Designing a helical minibinder against a DUF3703 protein

The chemical problem at this site was to cover a largely greasy helical surface, rich in valine and broken by aromatic rings, while accommodating the positively charged arginines around it. The target was a DUF3703 domain-containing protein from Actinomycetota, and the binder was a three-helix miniprotein of 74 residues.

Target sequence: MPDLRRLTTPQLVRDVIAAELDAAREADDPWPHLERAHIASQPWAWPHTRVHAAMFATAIRQRDRREAVGQVVRIVVAGPGSLAGRYPSGNTGRSDVPLTQVAPVPDDLRALLDQTT

Starting binder sequence: DIIEEYFDALLDAADEFEERAEKGEADEEEIIRFAYRGVVANFDFMKQNGLMPEDDREGFRDVADDILDLLDEQ

The predicted pose of the binder on its target:
């Protein structure tokens, strides 16, 4: 049975994701912001999917076909992955990073996520 | 168990699509429509199994519409 706490995203996490997505829309380089949003979103099925949708839209607008195709794959598996608890901590979500790649979680995001467990 | 079976099925579909796209057998419109279908499929699965928080339903519609709007930007 999935952990019901994973179905409802804490408000603090929602705020961080929204702030990073807003910053991505205004930045010259949106990807660092999108990557931080992805790291924060992974435990929750819907936010995780939403961030990949934003990455996909960014890739399409940049005419980056390879990134876009990889984001399609990630959109499809993001929800089930979060529900199953199968998400690699610290993964940036980029298409050139393996789906299973674990990476360090930035200290501020780690502190945020620790408060929500 | 049902979540893992769903995950495996979606992963297989996504891998098949990725192979076609890497061979140049999918144009940008098809890529966008596949992404849209992926969002819808996840929404339907979560809804059918009591896994969709009520607060997220409107966010889902916005995301799905945003993906389809990419077709008009071409």
């Amino acid at each position: 049975m999935p952990d019901l706490r994973r179905l409802t995203t804490p408000q603090l996490v929602r705020d961080v994701i929204a702030a990073e997505l807003d910053a991505a829309r205004e930045a010259d380089d949106p990807w660092p912001h999108l990557e931080r949003a992805h790291i924060a979103s992974q435990p929750w099925a819907w936010p995780h999917t939403r961030v990949h949708a934003a990455m996909f839209a960014t890739a399409i607008r940049q005419r980056d076909r390879r990134e876009a195709v990889g984001q399609v794959v990630r959109i499809v598996v993001a929800g089930p992955g979060s529900l199953a608890g199968r998400y690699p901590s610290g993964n940036t979500g980029r298409s050139d990073v393996p789906l299973t790649q674990v990476a360090p979680v930035p200290d501020d995001l780690r502190a945020l996520l620790d408060q929500t467990t | 168990d049902i979540i893992e079976e769903y995950f495996d099925a979606l992963l297989d579909a996504a891998d098949e699509f990725e192979e076609r796209a890497e061979k140049g057998e999918a144009d940008e419109e098809e890529i966008i429509r596949f992404a849209y279908r992926g969002v819808v499929a996840n929404f339907d699965f979560m809804k059918q199994n009591g896994l969709m928080p009520e607060d997220d339903r409107e966010g889902f519609r916005d995301v799905a519409d945003d993906i389809l709007d990419l077709l008009d930007e071409q």

All structures and outcomes described here came from computation, and none was measured experimentally. Every edit was made in the binder and judged against the current lead, initially the starting design.

1. Ile3Lys + Ala35Leu gave a large loss in predicted affinity. In the first helix, Ile3 had rested on the target's Pro2, Leu83 and Ala84, which lysine only grazed. In the second, Leu35 met the target's Val72 and Ile75 instead of Phe56, and the binder shifted. Either a charge on a nonpolar patch or extra bulk mid-interface could have been responsible.

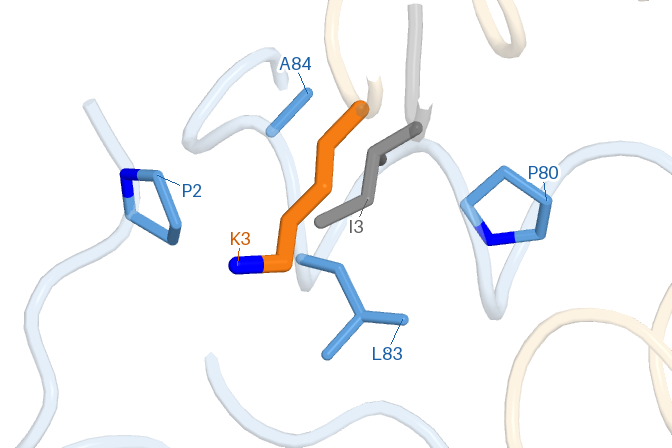
Ile3Lys is shown near the target's Pro2, Leu83 and Ala84, with the old side chain gray, the new one orange and target residues blue. Throughout, dashed lines are the polar contacts of just the one model drawn; the text goes by what most predictions agree on, which may be fewer bonds.

2. The binder with Phe7Leu + Glu73Val was predicted to bind about as avidly as the current lead. Leucine kept the ring's contacts with the target's Val77 and Pro80 and added Gly81 and Arg86. Val73, at the end of the third helix, gave up the salt bridge to the target's Arg61. Either both edits mattered little or they offset each other.

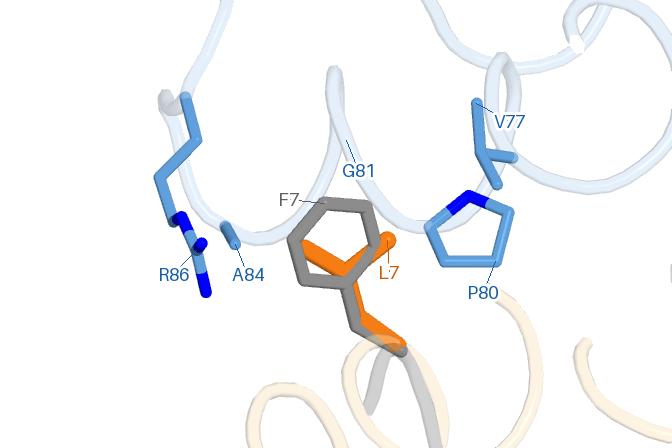
Phe7Leu is shown with the target's Val77, Pro80, Gly81 and Arg86.

3. Ile3Trp + Val39Tyr seemed to diminish modelled affinity sharply. Tryptophan retained only the target's Pro2, letting go of Leu83 and Ala84. Tyr39, in the second helix, reached beyond the target's Trp46 to Thr49, Ala53 and Ile75, while binder Val63 lost its hold on Trp46. The larger rings may have disrupted a close fit, though neither was tested alone.

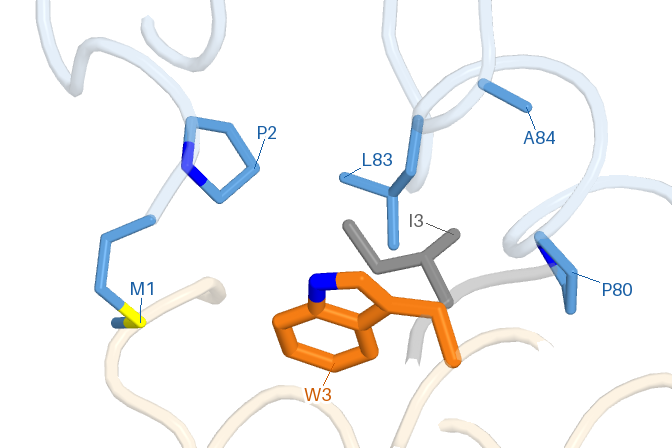
Ile3Trp is shown with the target's Pro2, Leu83 and Ala84.

4. Tyr6Lys + Leu51Gln left predicted affinity at parity. Lysine abandoned the tyrosine's contact with the target's Pro80, but binder Phe45 moved onto Pro80 and Leu83, perhaps compensating. Gln51, in the loop after the second helix, still lay against the target's Leu7 and also reached Leu83, so this edge apparently tolerated a polar side chain.

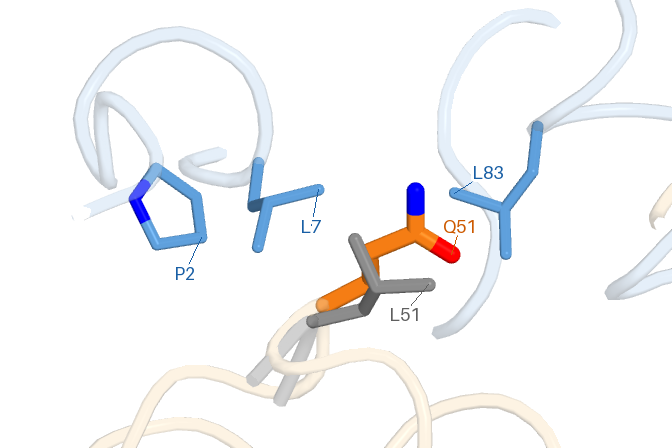
Leu51Gln is shown with the target's Pro2, Leu7 and Leu83.

5. With Glu4Met, the binder was expected to hold the target about as well as the current lead did. A salt bridge from the first helix to the target's Arg86 gave way to methionine packing against the same arginine. Ion pairs at an interface's edge compete with water, which may explain the even exchange.

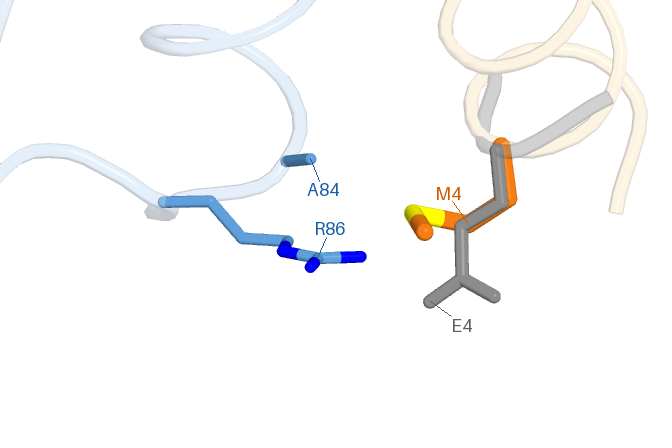
Glu4Met is shown with the target's Ala84 and Arg86.

6. Phe7Tyr + Gly59Asp appeared to enhance computed affinity, and this design became the current lead. Tyrosine kept the target's Val77 and Pro80 and extended to Gly81 and Arg86. In the third helix, Gly59 had scarcely reached the target's Trp46, whereas aspartate hydrogen-bonded to it and formed a salt bridge with Arg50. A carboxylate suits an indole NH and a neighbouring positive charge, although this pair of edits could not separate the credit.

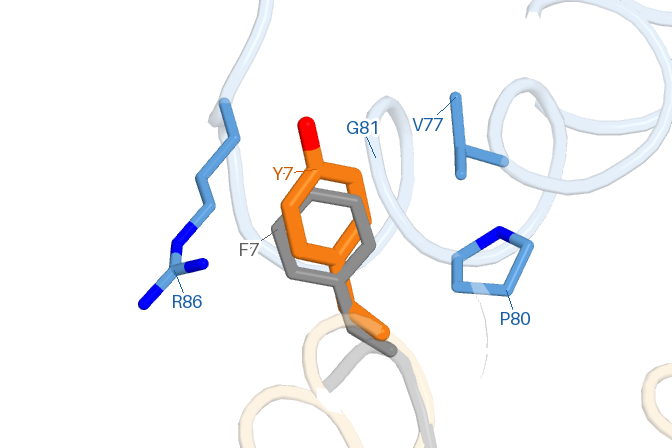
Phe7Tyr is shown with the target's Val77, Pro80, Gly81 and Arg86.

7. Leu10Ile produced no clear change in predicted affinity. Both isomers lay against the target's Val76 from the first helix, so moving the branch point preserved the nonpolar contact. Binder Asn42 and Phe45 shed some contacts elsewhere, without evident cost.

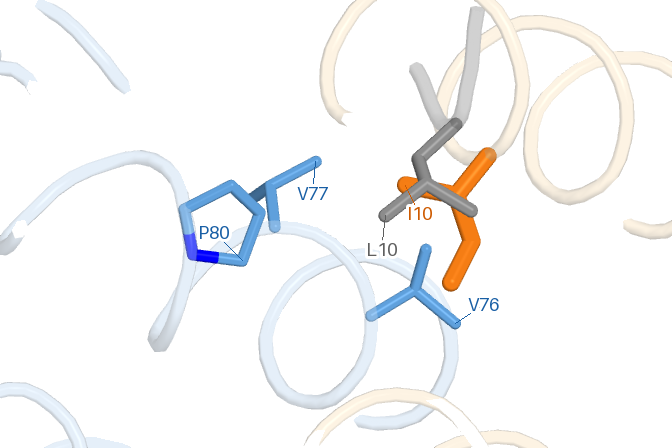
Leu10Ile is shown with the target's Val76, Val77 and Pro80.

8. The Glu18Gln + Ala26Val design was modelled as binding as avidly as the current lead. Gln18, in the first helix, lay on the target's Val69 and Val73 just as glutamate had, a contact that needs no charge. Loop residue 26 kept its hydrogen bond to the target's Arg65, as befits a bond made through the backbone.

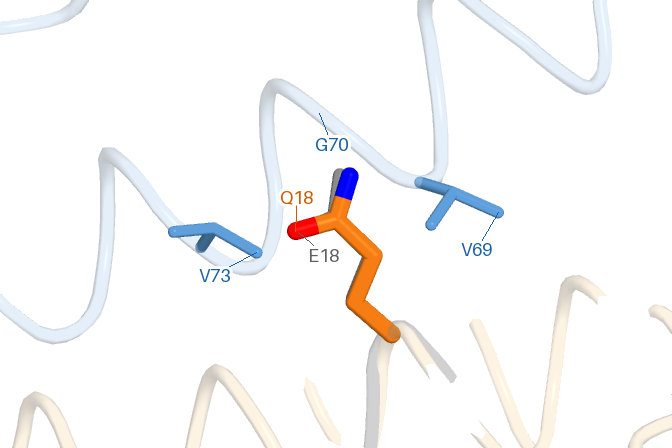
Glu18Gln is shown with the target's Val69, Gly70 and Val73.

9. Ala35Glu + Asn42Arg seemed to weaken predicted binding greatly. Glu35 put a carboxylate among the target's Phe56, Val72 and Ile75, where shedding water would be costly. Further along the second helix, Asn42 had hydrogen-bonded to the target's backbone at Ile75, Val76 and Gly79; arginine traded this for packing on Trp46 and a hydrogen bond to Thr49. Either new charge could have done the damage.

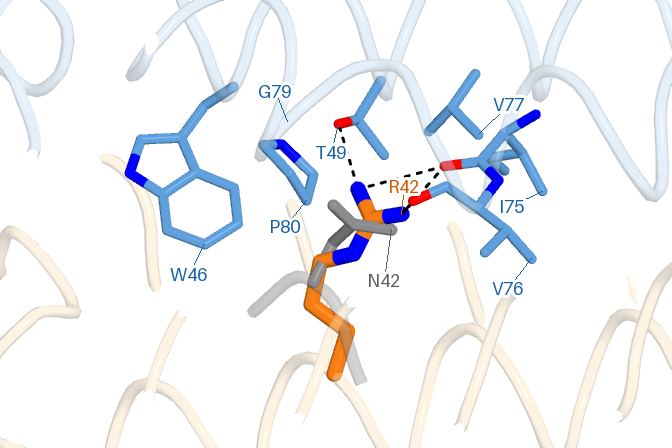
Asn42Arg is shown with the target's Trp46, Thr49, Ile75, Val76 and Gly79.

10. Leu10Ser brought a gain in predicted affinity and was carried forward in the current lead. Serine still touched the target's Val76. Binder Tyr7 and Leu11 left the target's Val77, and binder Asp8 lost a salt bridge to Arg86. Meanwhile binder Phe17, Ile31 and Gln74 engaged the target's Val69, Arg65 and Arg63, respectively. A smaller side chain may have let the helices settle differently, but the local contact alone did not explain the gain.

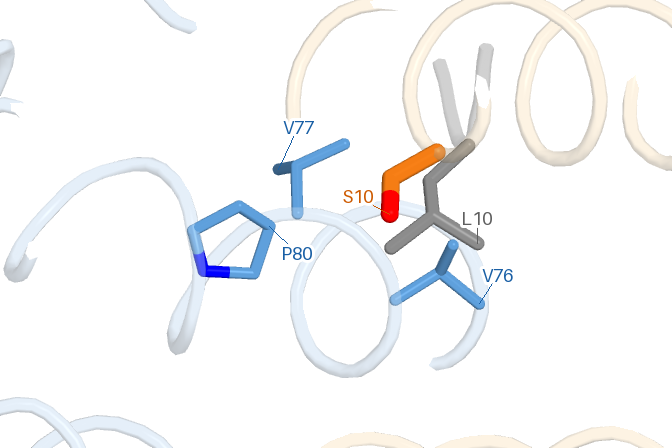
Leu10Ser is shown with the target's Val76, Val77 and Pro80.

11. The binder with Val39Ala was expected to bind less avidly than the current lead. Valine had fitted against the target's Trp46 and Ile75, and alanine hardly reached either. Nearby, binder Asn42 lost its hydrogen bond to the target's Thr49. As a lone edit, this was good evidence that position 39 needed more nonpolar bulk than a methyl group.

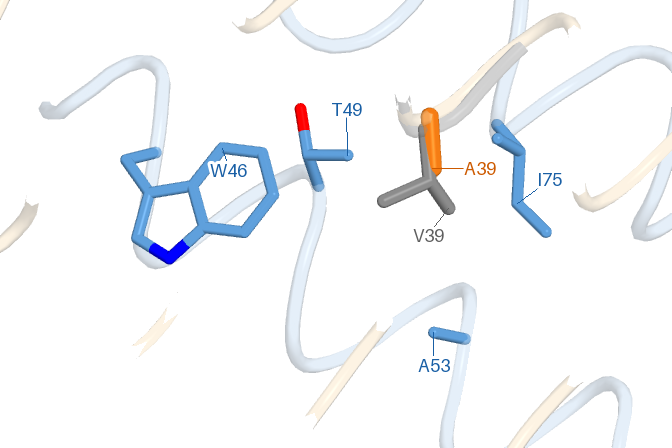
Val39Ala is shown with the target's Trp46, Thr49 and Ile75.

12. Phe45Ile + Asp56Lys appeared to reduce modelled affinity. Isoleucine, late in the second helix, lost the ring's contact with the target's Leu83. Lys56, early in the third, stayed on the target's Trp46 but replaced a salt bridge to Arg14 with a close approach of like charges. Repulsion was a plausible cause, though the lost packing may have contributed.

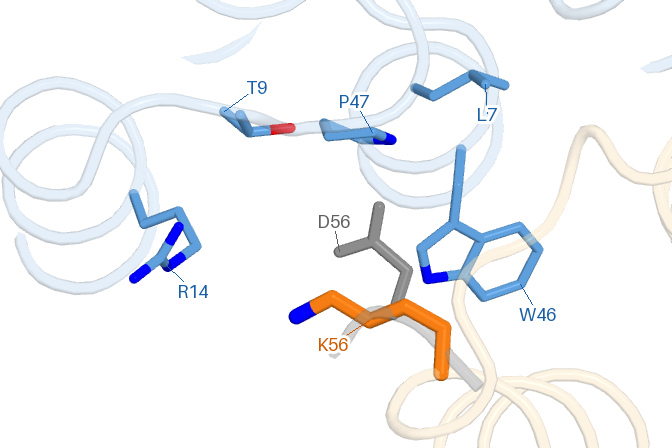
Asp56Lys is shown with the target's Arg14 and Trp46.

13. Tyr7Phe + Ile32Val came out level with the current lead in predicted affinity. Phenylalanine covered the target's Pro80, Gly81 and Arg86 as tyrosine had, and the shorter Val32 in the second helix still reached the target's Phe56 and Ile60. The hydroxyl thus looked dispensable, pointing indirectly to Asp59 as the main source of the gain in design 6.

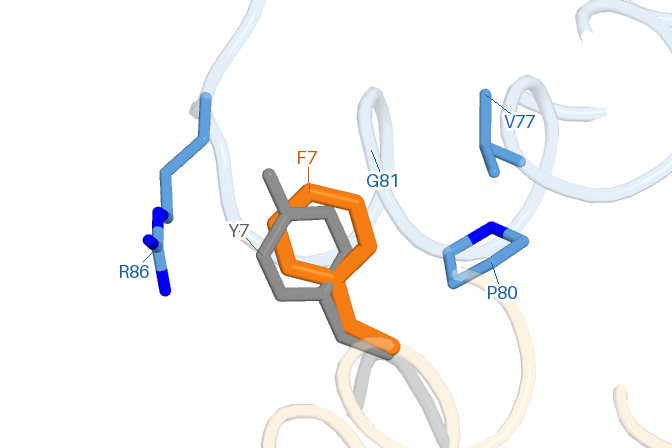
Tyr7Phe is shown with the target's Val77, Pro80, Gly81 and Arg86.

14. With Asp62Glu, the binder was predicted to bind about as tightly as the current lead. Neither acid made a persistent contact with the target from this third-helix position, so lengthening the side chain while keeping its charge had little to alter.

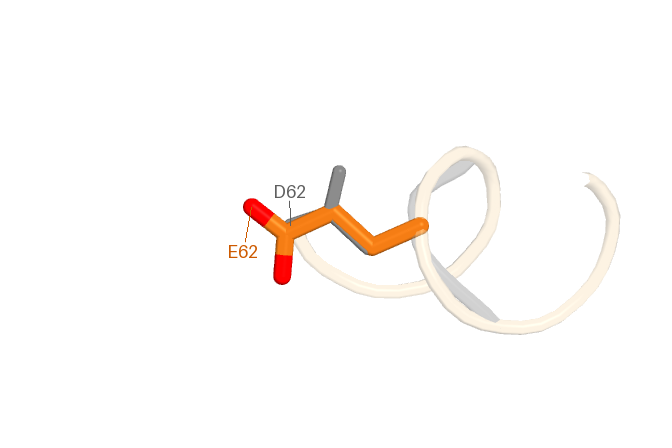
Asp62Glu is shown, with no target residue close enough to be drawn.

15. Ser10Tyr + Phe34Leu seemed to lower computed affinity steeply. Tyr10 still met the target's Val76, but binder Ala14 lost contact with it. In the second helix, Phe34 had covered the target's Val72 and Val76, whereas leucine only brushed Val72. The bulky tyrosine may have propped the surfaces apart, the leucine may have left a gap, or both.

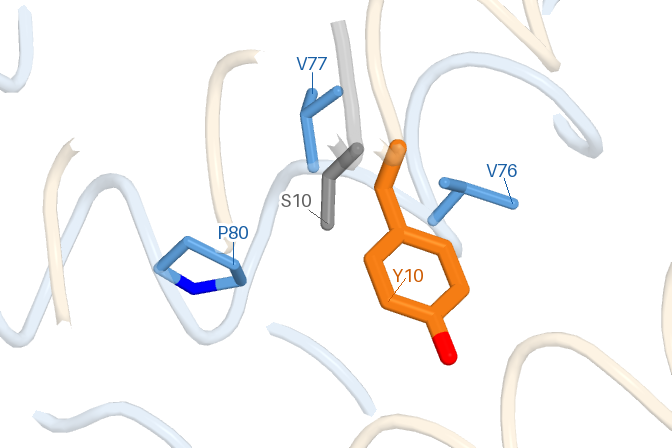
Ser10Tyr is shown with the target's Val76, Val77 and Pro80.

16. Asn42Leu resulted in parity of predicted affinity. Hydrogen bonds to the target's Thr49 and the Ile75 backbone were replaced by packing against Ala45, Trp46, Thr49 and Gly79. Nonpolar contact apparently made up for them, suggesting that missing hydrogen bonds alone had not caused the loss in design 9.

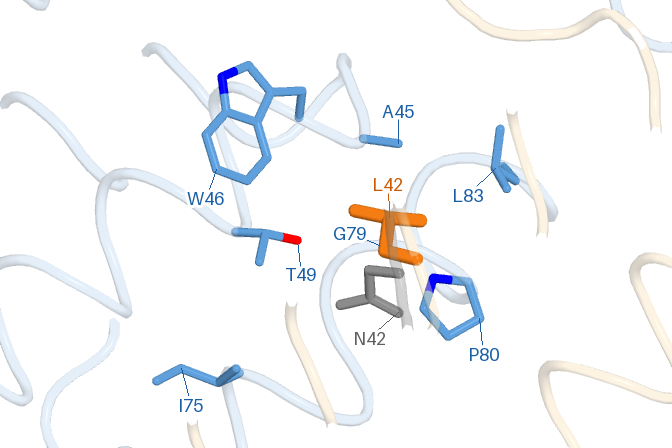
Asn42Leu is shown with the target's Ala45, Trp46, Thr49, Ile75 and Gly79.

17. The Phe17Ile design was expected to match the current lead in binding strength. Isoleucine, in the first helix, kept the target's Val72 but no longer reached Val69, and binder Phe34 slipped off Val72. The contacts did not explain why this thinner packing cost so little.

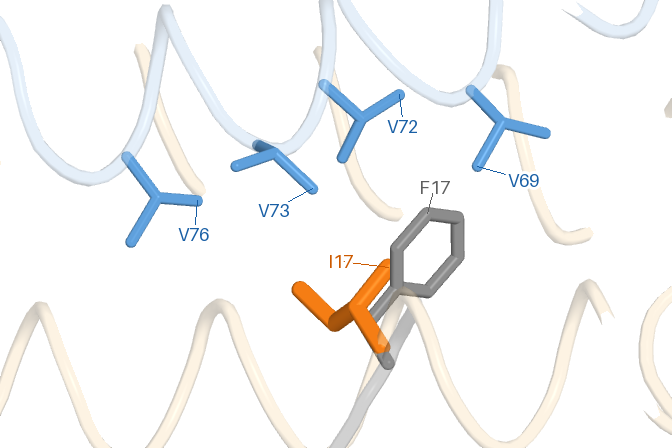
Phe17Ile is shown with the target's Val69, Val72, Val73 and Val76.

18. Ile3Val + Glu16Asp seemed to leave modelled affinity intact. Valine preserved the contacts with the target's Leu83 and Ala84 and added Pro2, so a compact, branched hydrocarbon appeared sufficient there. Binder residue 16, also in the first helix, made no lasting target contact as either acid.

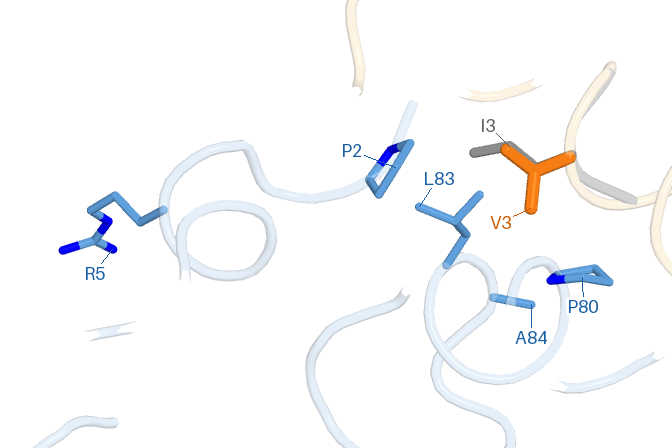
Ile3Val is shown with the target's Pro2, Leu83 and Ala84.

19. Ala14Gly made no clear difference to predicted affinity. Alanine's methyl group had rested on the target's Val73 and Val76, which glycine scarcely touched. That small contact apparently contributed little, although glycine generally makes a helix less stable.

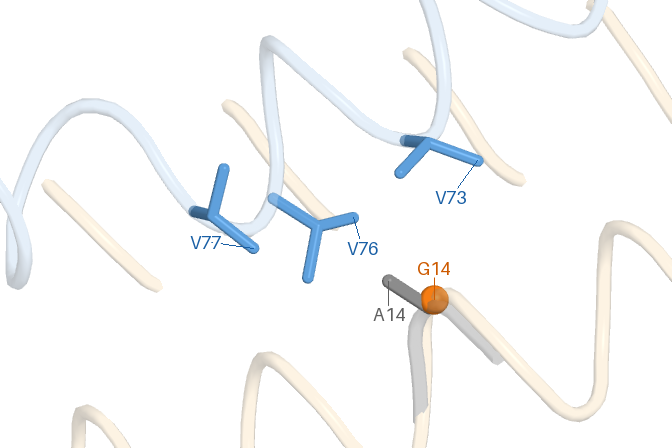
Ala14Gly is shown with the target's Val73, Val76 and Val77.

The best design overall was design 10, which carried Phe7Tyr + Leu10Ser + Gly59Asp. It was predicted to bind far better than the starting design, and its interface was modelled with confidence.

Final binder sequence: DIIEEYYDASLDAADEFEERAEKGEADEEEIIRFAYRGVVANFDFMKQNGLMPEDDREDFRDVADDILDLLDEQ

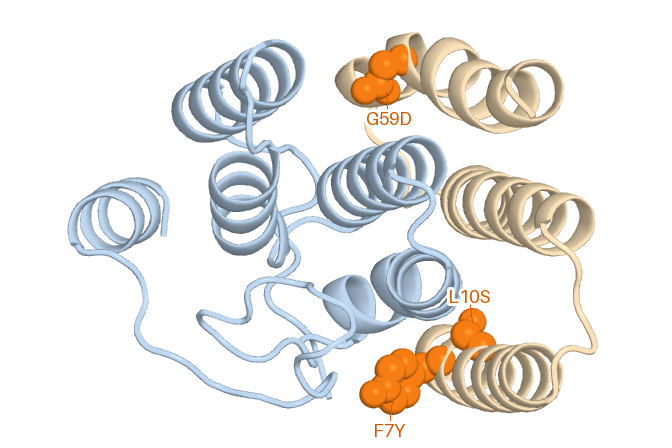
The whole final complex is shown with the target pale blue, the binder pale orange and the side chains that differ from the start as orange spheres.

For this target, the predictions favored a closely fitted nonpolar centre on the binder's second helix. Valine at binder position 39, against the target's Trp46 and Ile75, had the most direct support. Phe34 over the target's Val72 and Val76, and a small Ala35 against Phe56, also looked worth keeping, although both were changed only in paired edits. Binder position 42 accepted either a hydrogen-bonding asparagine or a nonpolar leucine.

On the binder's third helix, the predictions favored acids: Asp59 facing the target's Trp46 and Arg50, and Asp56 facing Arg14, again on evidence from paired edits. On the first helix, they preferred serine to leucine at position 10, opposite the target's Val76. They accepted isoleucine or valine at position 3, and phenylalanine, tyrosine or leucine at position 7. The outlying salt bridges from binder positions 4 and 73 appeared replaceable.

The clearest edit to avoid was shrinking binder Val39 to alanine. Predicted affinity also fell in designs that placed large rings at binder positions 3, 10 or 39, leucine or glutamate at 35, smaller side chains at 34 or 45, or positive charges at 3, 42 or 56, though each of those edits came with a second that may have shared or caused the loss.